Q: This site on an anti-sigma factor antagonist from Amycolatopsis is mostly helical, with greasy side chains lying beside charged ones. How can a nanobody cover the first without stranding the second?

Target: MAPRPPLELLRIVSKPAGDGVAEIALTGEIDLSTTPQLDASLNEAFSPPKPKLVLLDMSGVQFLASAGMASLLRARDQARCDGVLLRLCALQQPVRRSLSLIGLDHELVIRESVEVARQDWVGEVS

Starting nanobody: DVQLQESGGGLVQAGGSLRLSCAASGSALDAEFTGWWRQAPGKEREFVARIQWPEEVFLADSVKGRFTISIDSAENTLALQMNRLKPEDTAVYYCFAHGPWEYWGQGTQVTVSS

Predicted complex (target, then binder):
Amino acid sequence: MAPRPPLELLRIVSKPAGDGVAEIALTGEIDLSTTPQLDASLNEAFSPPKPKLVLLDMSGVQFLASAGMASLLRARDQARCDGVLLRLCALQQPVRRSLSLIGLDHELVIRESVEVARQDWVGEVS
Amino acid sequence: DVQLQESGGGLVQAGGSLRLSCAASGSALDAEFTGWWRQAPGKEREFVARIQWPEEVFLADSVKGRFTISIDSAENTLALQMNRLKPEDTAVYYCFAHGPWEYWGQGTQVTVSS
Repeated sequence: MAPRPPLELLRIVSKPAGDGVAEIALTGEIDLSTTPQLDASLNEAFSPPKPKLVLLDMSGVQFLASAGMASLLRARDQARCDGVLLRLCALQQPVRRSLSLIGLDHELVIRESVEVARQDWVGEVS
Repeated sequence: DVQLQESGGGLVQAGGSLRLSCAASGSALDAEFTGWWRQAPGKEREFVARIQWPEEVFLADSVKGRFTISIDSAENTLALQMNRLKPEDTAVYYCFAHGPWEYWGQGTQVTVSS
């Protein structure tokens, strides 16, 4: 069987912020080679006009290496400095286990889905 | 190939202390995250402590104030000092080095009797 050419190791789709909520959908692998794309997208999301909430839809993320974990922690720190909420959504089980093994699952706000994260946030501000 | 080897486990009475060591070969301790996790029989793995490169320490709430983690770069070892041990600290303790490589030790048993 001939090898398939890779289309993208990490695909990032950003949705414009509506009602102060920016959504970033991630698909593929987050590792040393792809974290520059992730960092660029997160930096753009925190650029003015800043959202109140950034949602990372990680349902398509199959693998999260340490470089990606470090990027997420930097984004959390940036969000805190900016008064922006950052929430990770829909983590696949292997990714969730990797985070908990090194103790990051309590340092990042994780929700079961983007919809749940939006509903919880709407309830808080209304 | 890089290996991690734990030592220092054993049986200790509640309130006692143990010091675990993790001997590394190669550049394993240059990882983004180095640390310890533990697993008690029938339970899921539980994070204990880590160092995020170069020196940022994070401890699980359950061990804060009782455990200390450190790296000795000259000896290429990672240490976990465990004080005021409780029966619930009983577990196999594993050192890890994570990023960009993922290494685990074979574990060392810590048993805390009441």

A: It needs nonpolar surface of the right shape, plus partners for any charges it buries. Initially, binder F33 in CDR1 lies against target S66, M69, L73 and I102, while framework residues W37, R45, F47 and W104 gather around target L101. Numbering runs sequentially along each chain, with no antibody scheme. Every structure here, and every gain, loss or tie, is computed rather than measured.

Q: The starting design is the first incumbent, the design to beat. Is F33N+F96Y favourable or unfavourable for binding?

A: Unfavourable, by prediction. Both phenylalanines, in CDR1 and CDR3, touch target I102, and the variant has no reliable pose. Adding polar groups there plausibly spoils a greasy contact.

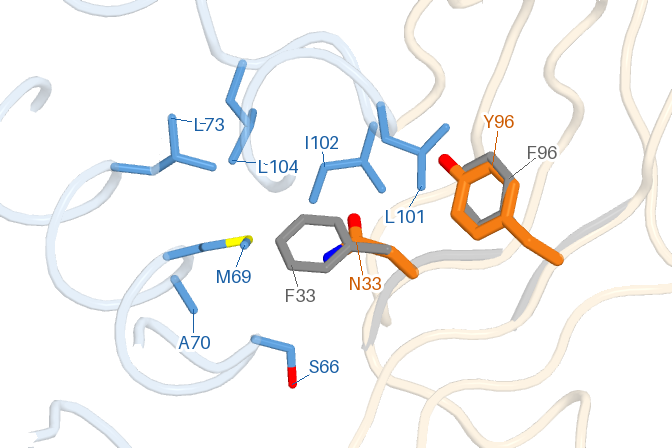
F33N+F96Y overlaid on the earlier pose near target M69, L73 and I102, with old side chains gray, new ones orange and target residues blue. These views use one predicted model apiece and draw its polar contacts as dashes; a bond that most other predictions lack is treated as absent in the text.

Q: In what direction, if any, would F58V+G99K move binding?

A: Downward, in the model. Binder F58 in CDR2 rests on target E107, and G99 in CDR3 grazes target S66. Valine offers less surface and lysine needs more room, but without a trustworthy pose neither can be singled out.

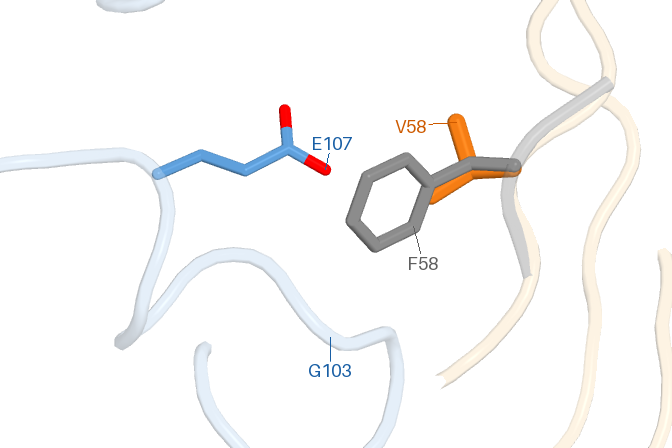
F58V overlaid on the earlier pose, with target G103 and E107.

Q: Would F58W+G99S be an upgrade?

A: No, a predicted downgrade. The ring facing target E107 grows, and the glycine near target S66 gains a small polar side chain. No convincing arrangement emerges.

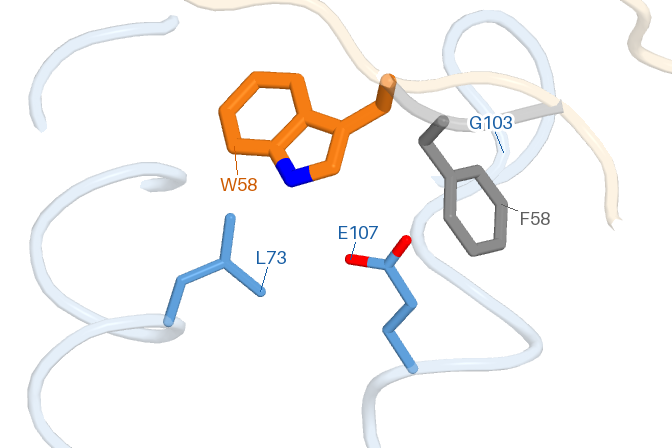
F58W with target L73, G103 and E107.

Q: How would you categorise F58W+G99N?

A: Affinity-reducing, as computed, again with uncertain placement. The tryptophan may fit poorly by target E107, or the loop may need glycine's flexibility.

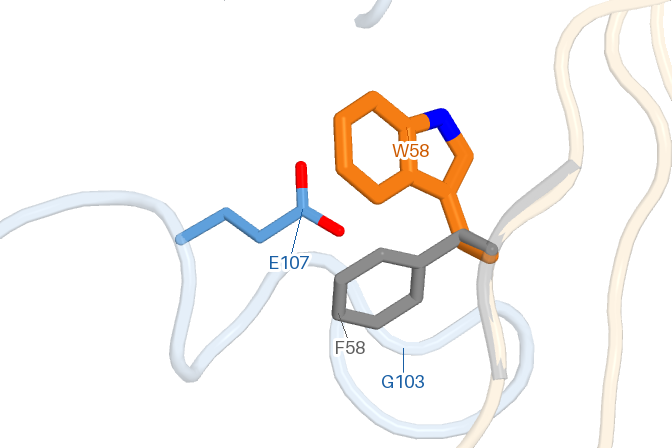
F58W overlaid on the earlier pose beside target G103 and E107.

Q: Is E32D+R50Y likely to be harmful?

A: Yes, it is predicted to be. Binder E32 in CDR1 touches target A70, while R50 in CDR2 hydrogen-bonds to the backbone of target I102 and forms a salt bridge with target E107. Aspartate has less reach, tyrosine cannot supply that positive charge, and the variant finds no settled pose.

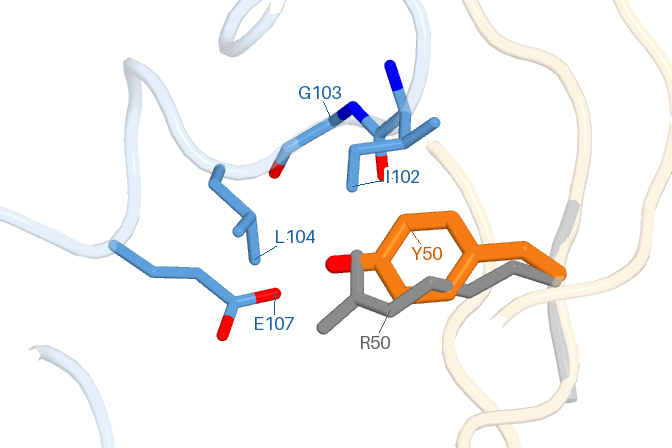
R50Y overlaid on the earlier pose, with target I102 and E107.

Q: Is F33Y+F58R favourable or unfavourable?

A: Unfavourable, the model says. Arginine might in principle pair with target E107, but no dependable pose supports that. The trial also adds a hydroxyl to the ring against target M69 and L73.

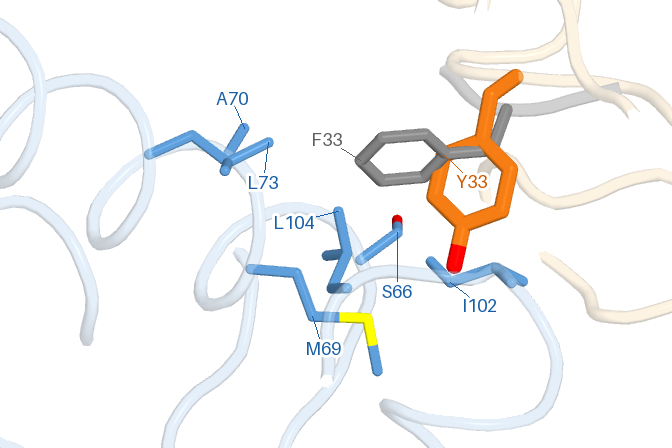
F33Y overlaid on the earlier pose among target M69, L73 and I102.

Q: Which way would F33V+F58L move binding?

A: Downward, by prediction. Both positions stay hydrophobic, yet the binder cannot be placed with confidence. Smaller side chains may leave gaps against target L73, I102 and E107.

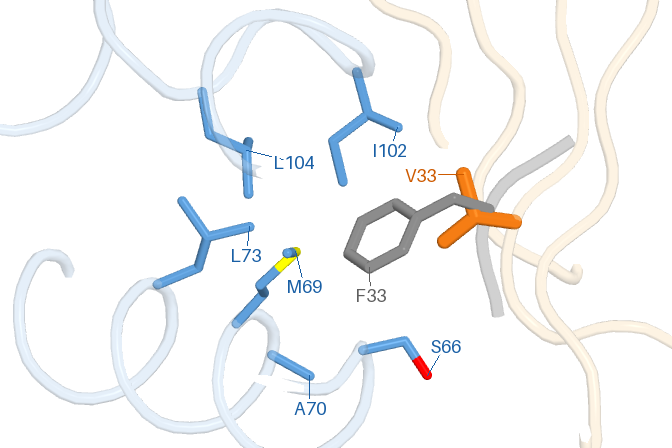
F33V overlaid on the earlier pose near target M69, L73 and I102.

Q: Suppose someone swapped in F33V+F58Y. An upgrade?

A: No, an expected downgrade. Keeping a ring beside target E107 does not restore a clear pose. Valine may be too short to span target S66 to L73, though it is never tested alone.

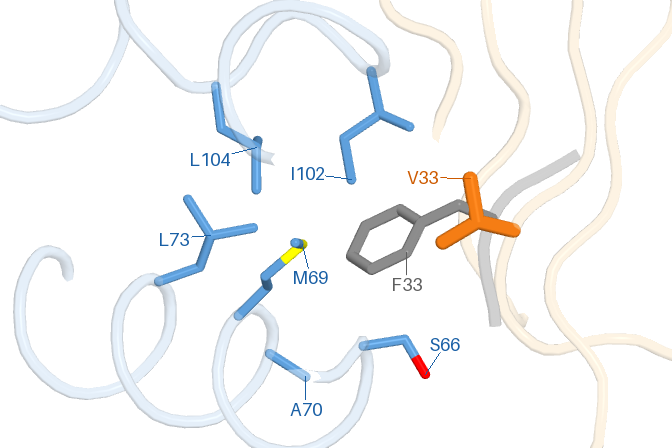
F33V overlaid on the earlier pose, facing target S66, L73 and I102.

Q: How would you categorise H98L+P100D?

A: Strongly affinity-enhancing, as computed, and it becomes the incumbent. In CDR3, H98 touches target S66 and I102, whereas L98 keeps the I102 contact. P100 brushes target S66, and D100 only brushes target L32. Leucine probably suits an isoleucine neighbour better than polar histidine does, and losing proline may free the loop, but these contacts hardly explain so large a gain.

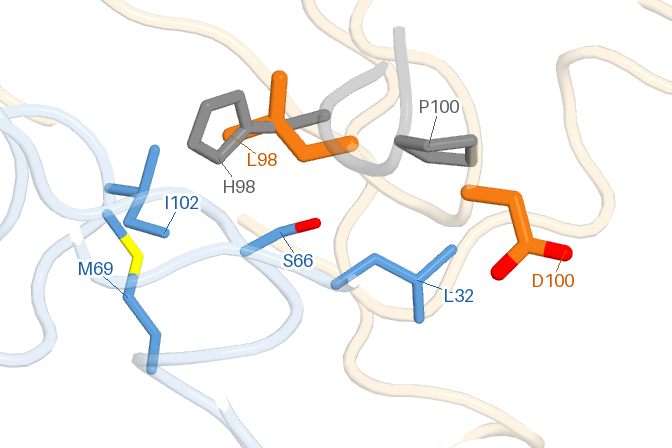
H98L+P100D with target L32, S66, M69 and I102.

Q: Is R50D+L98H likely to harm the new incumbent?

A: Yes, severely, by prediction. Here binder R50 hydrogen-bonds to the target backbone at I102 and G103, touches L104 and pairs with E107. Aspartate would be expected to repel that glutamate, while histidine undoes the leucine next to target I102. No credible pose remains.

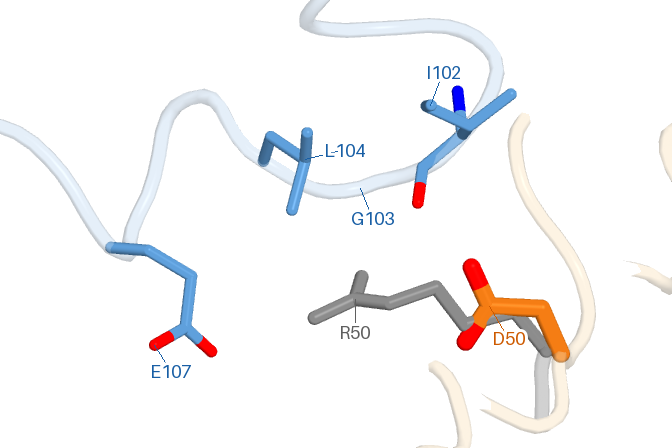
R50D overlaid on the earlier pose, with target I102, G103, L104 and E107.

Q: Is F33I+R50Q favourable or unfavourable?

A: Very unfavourable in the model, with the docking left uncertain. Isoleucine lacks the flat ring that now also reaches target L104. Glutamine can donate hydrogen bonds but cannot form the salt bridge to target E107.

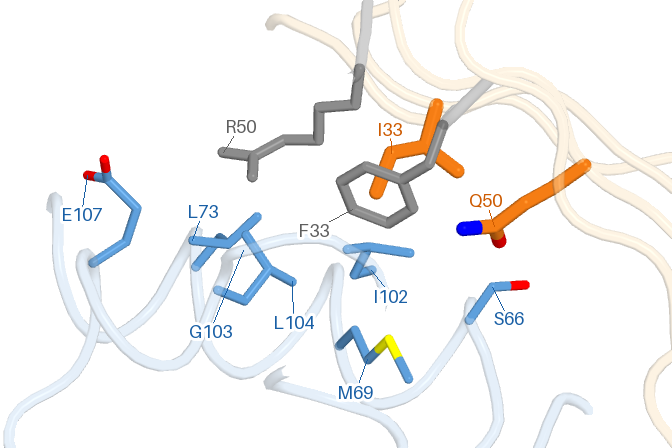
F33I+R50Q with target M69, L73, I102 and E107.

Q: In what direction would T34M+E102A move binding?

A: Sharply downward, as predicted. Binder T34 in CDR1 has no consistent target contact, but binder E102 in CDR3 hydrogen-bonds to target S66, including its backbone. Alanine's side chain cannot do that, which may explain why the pose becomes unreliable.

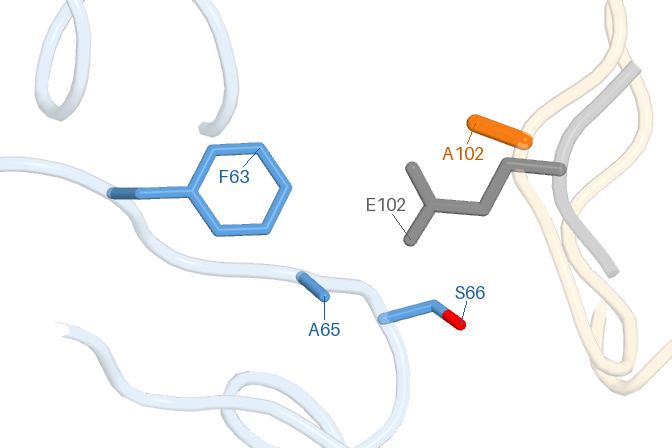
E102A overlaid on the earlier pose near target F63, A65 and S66.

Q: Would Q52F+E56D be an upgrade?

A: Yes, a predicted upgrade, and this becomes the incumbent, keeping L98 and D100. In CDR2, Q52 only skims target L73, while F52 sits against target A70. E56 has no stable contact, but the shorter D56 meets target L73 and forms a salt bridge with R76. Binder W37 also gains a hydrogen bond to the backbone of target L101.

These gains seem to outweigh the costs. Binder D56 lies near the like charges of target D77 and E107, and R50 near target R76. Binder F33 loses target L104, R45 loses L101, and R50 loses its bond to G103. The two swaps share the credit.

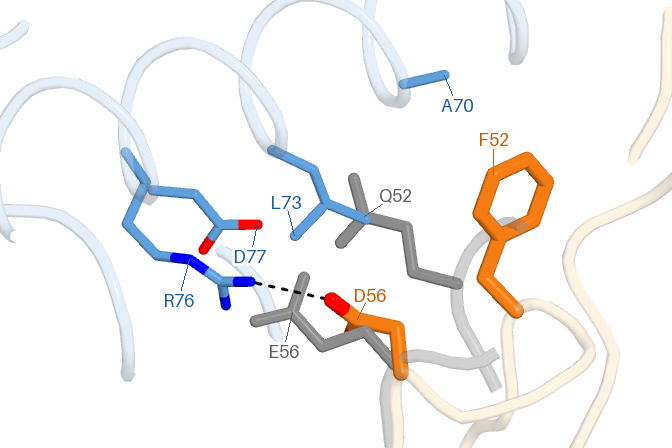
Q52F+E56D with target A70, L73, R76 and D77, the old binder overlaid on the new pose.

Q: How would you categorise G99S+E102L?

A: Strongly affinity-reducing, by computation. In this incumbent, binder E102 forms a salt bridge with target R97 and touches L101, while G99 still grazes target S66. Leucine could offer packing but no charge, and no firm pose appears. As with alanine, losing the carboxylate is a plausible cause, though serine may contribute.

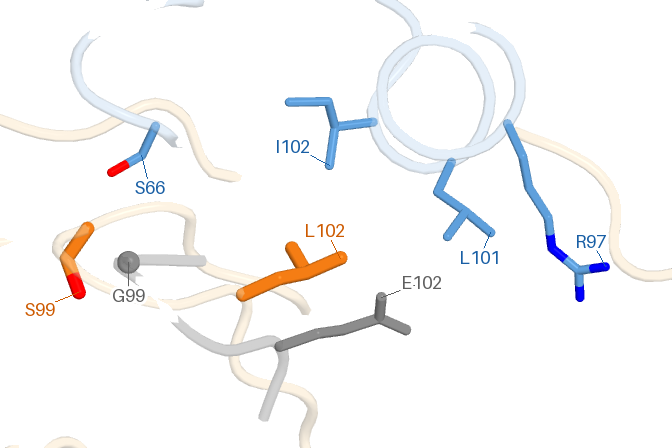
G99S+E102L with target S66, R97, L101 and I102.

Q: Is D30S+F33Y likely to be harmful?

A: Yes, markedly so in the prediction. CDR1 position 30 has no lasting contact before or after. Binder F33 covers target S66, M69, A70, L73 and I102, whereas Y33 loses M69 and A70. Binder F52 also leaves target A70, and D56 leaves L73, suggesting that the hydroxyl disturbs neighbouring packing.

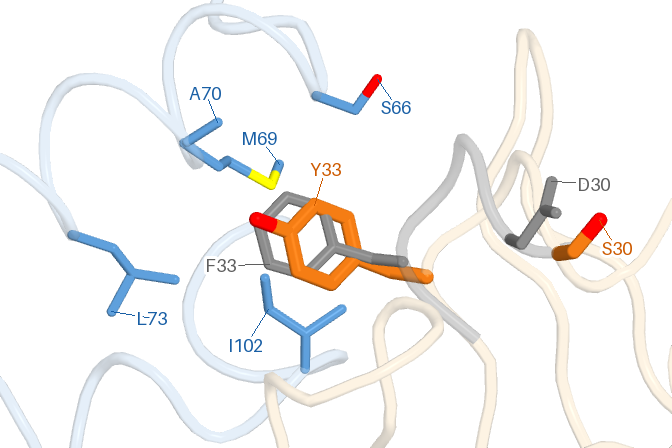
D30S+F33Y with target S66, M69, A70, L73 and I102.

Q: Is F33Y+V57T favourable or unfavourable?

A: Very unfavourable, as modelled. CDR2 position 57 stays clear of the target. Y33 keeps most of the ring's contacts and even hydrogen-bonds to the target backbone at S66 and A70, but binder D56 again loses target L73. New hydrogen bonds need not repay the cost of burying a polar group.

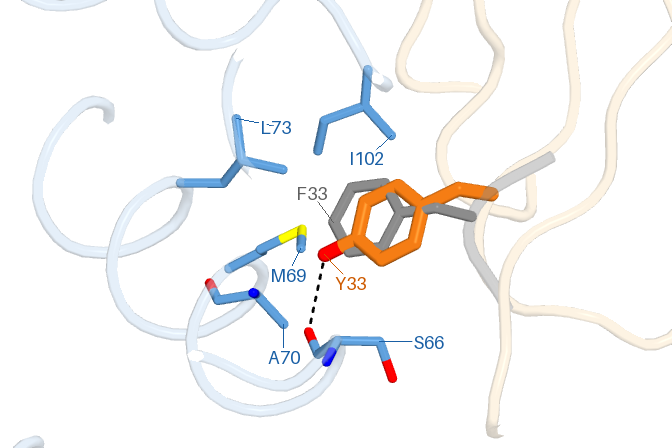
F33Y beside target S66, M69, A70, L73 and I102.

Q: Which way would F33Y+W101S move binding?

A: Far downward, by prediction. Neither tryptophan nor serine at CDR3 position 101 holds a target contact. Y33 gives up target A70 and L73, and binder F52 and D56 lose their packing on those same residues.

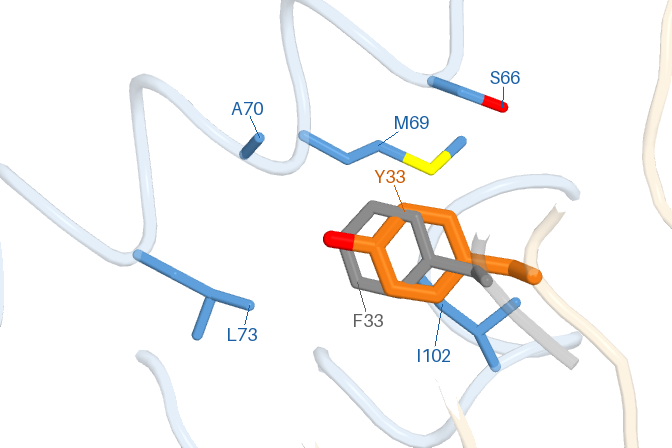
F33Y among target M69, A70, L73 and I102.

Q: Would F33Y+G99S be an upgrade?

A: No, a large predicted downgrade. S99 loses glycine's faint touch on target S66, and Y33, F52 and D56 shed the same packing as in the previous trial. Tyrosine recurs in these losses with different partners, making it the likely culprit, although no trial isolates it.

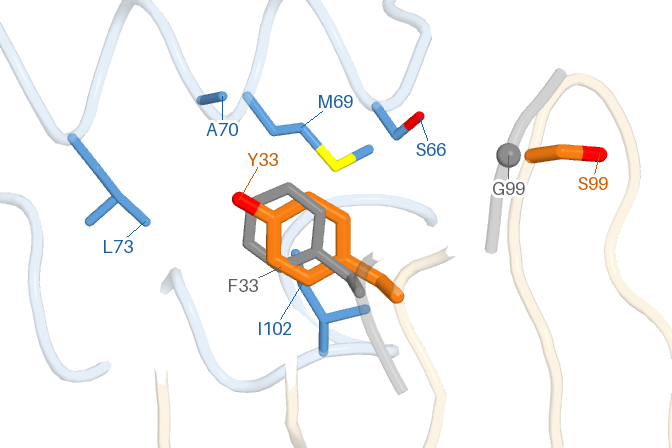
F33Y+G99S with target S66, M69, A70, L73 and I102.

Q: How would you categorise E32L+T34M?

A: Affinity-neutral, as computed, so the incumbent stays. Binder E32 has no steady contact in this incumbent, and L32 picks up target S66, as does L98. M34 stays off the target like T34, and D56 loses target L73. The changes may simply cancel. Methionine's apparent tolerance here also points towards E102A in the earlier T34M+E102A loss.

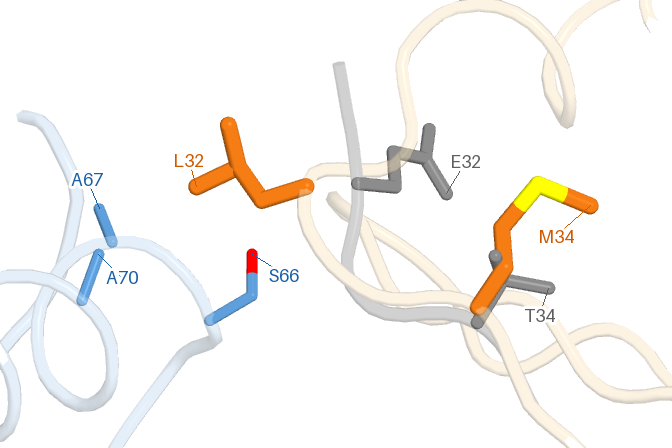
E32L+T34M with target S66, A67 and A70.

Q: Which design is best overall?

A: The one carrying Q52F+E56D+H98L+P100D. It is predicted to bind far better than the start, with moderate confidence in its interface.

Final nanobody: DVQLQESGGGLVQAGGSLRLSCAASGSALDAEFTGWWRQAPGKEREFVARIFWPEDVFLADSVKGRFTISIDSAENTLALQMNRLKPEDTAVYYCFALGDWEYWGQGTQVTVSS

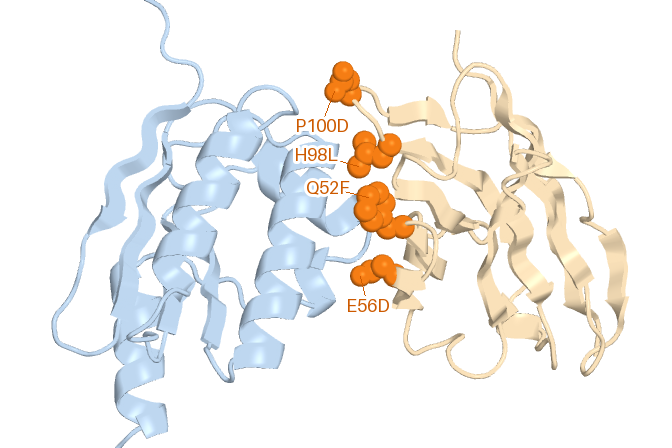
The whole final complex, with the target pale blue, the binder pale orange and side chains that differ from the start as orange spheres.

Q: What does this target want from a binder?

A: The predictions favour nonpolar cover for target M69, A70, L73, L101 and I102. Binder F33 spans much of it, F52 covers A70, and L98 finally rests on M69 and L101. F96 and the framework aromatics W37, F47 and W104 surround target L101 to G103, while F58 lies over target G103, H106 and E107.

Around that core, they favour matched charges: binder R50 with target E107, D56 with R76, and E102 with R97. D100 comes along with L98, but its role is unclear.

They disfavour shrinking F33 or making it polar, removing the charge at binder positions 50 or 102, and replacing F58 or G99. Every trial changes two residues, so these preferences for single positions remain inferences.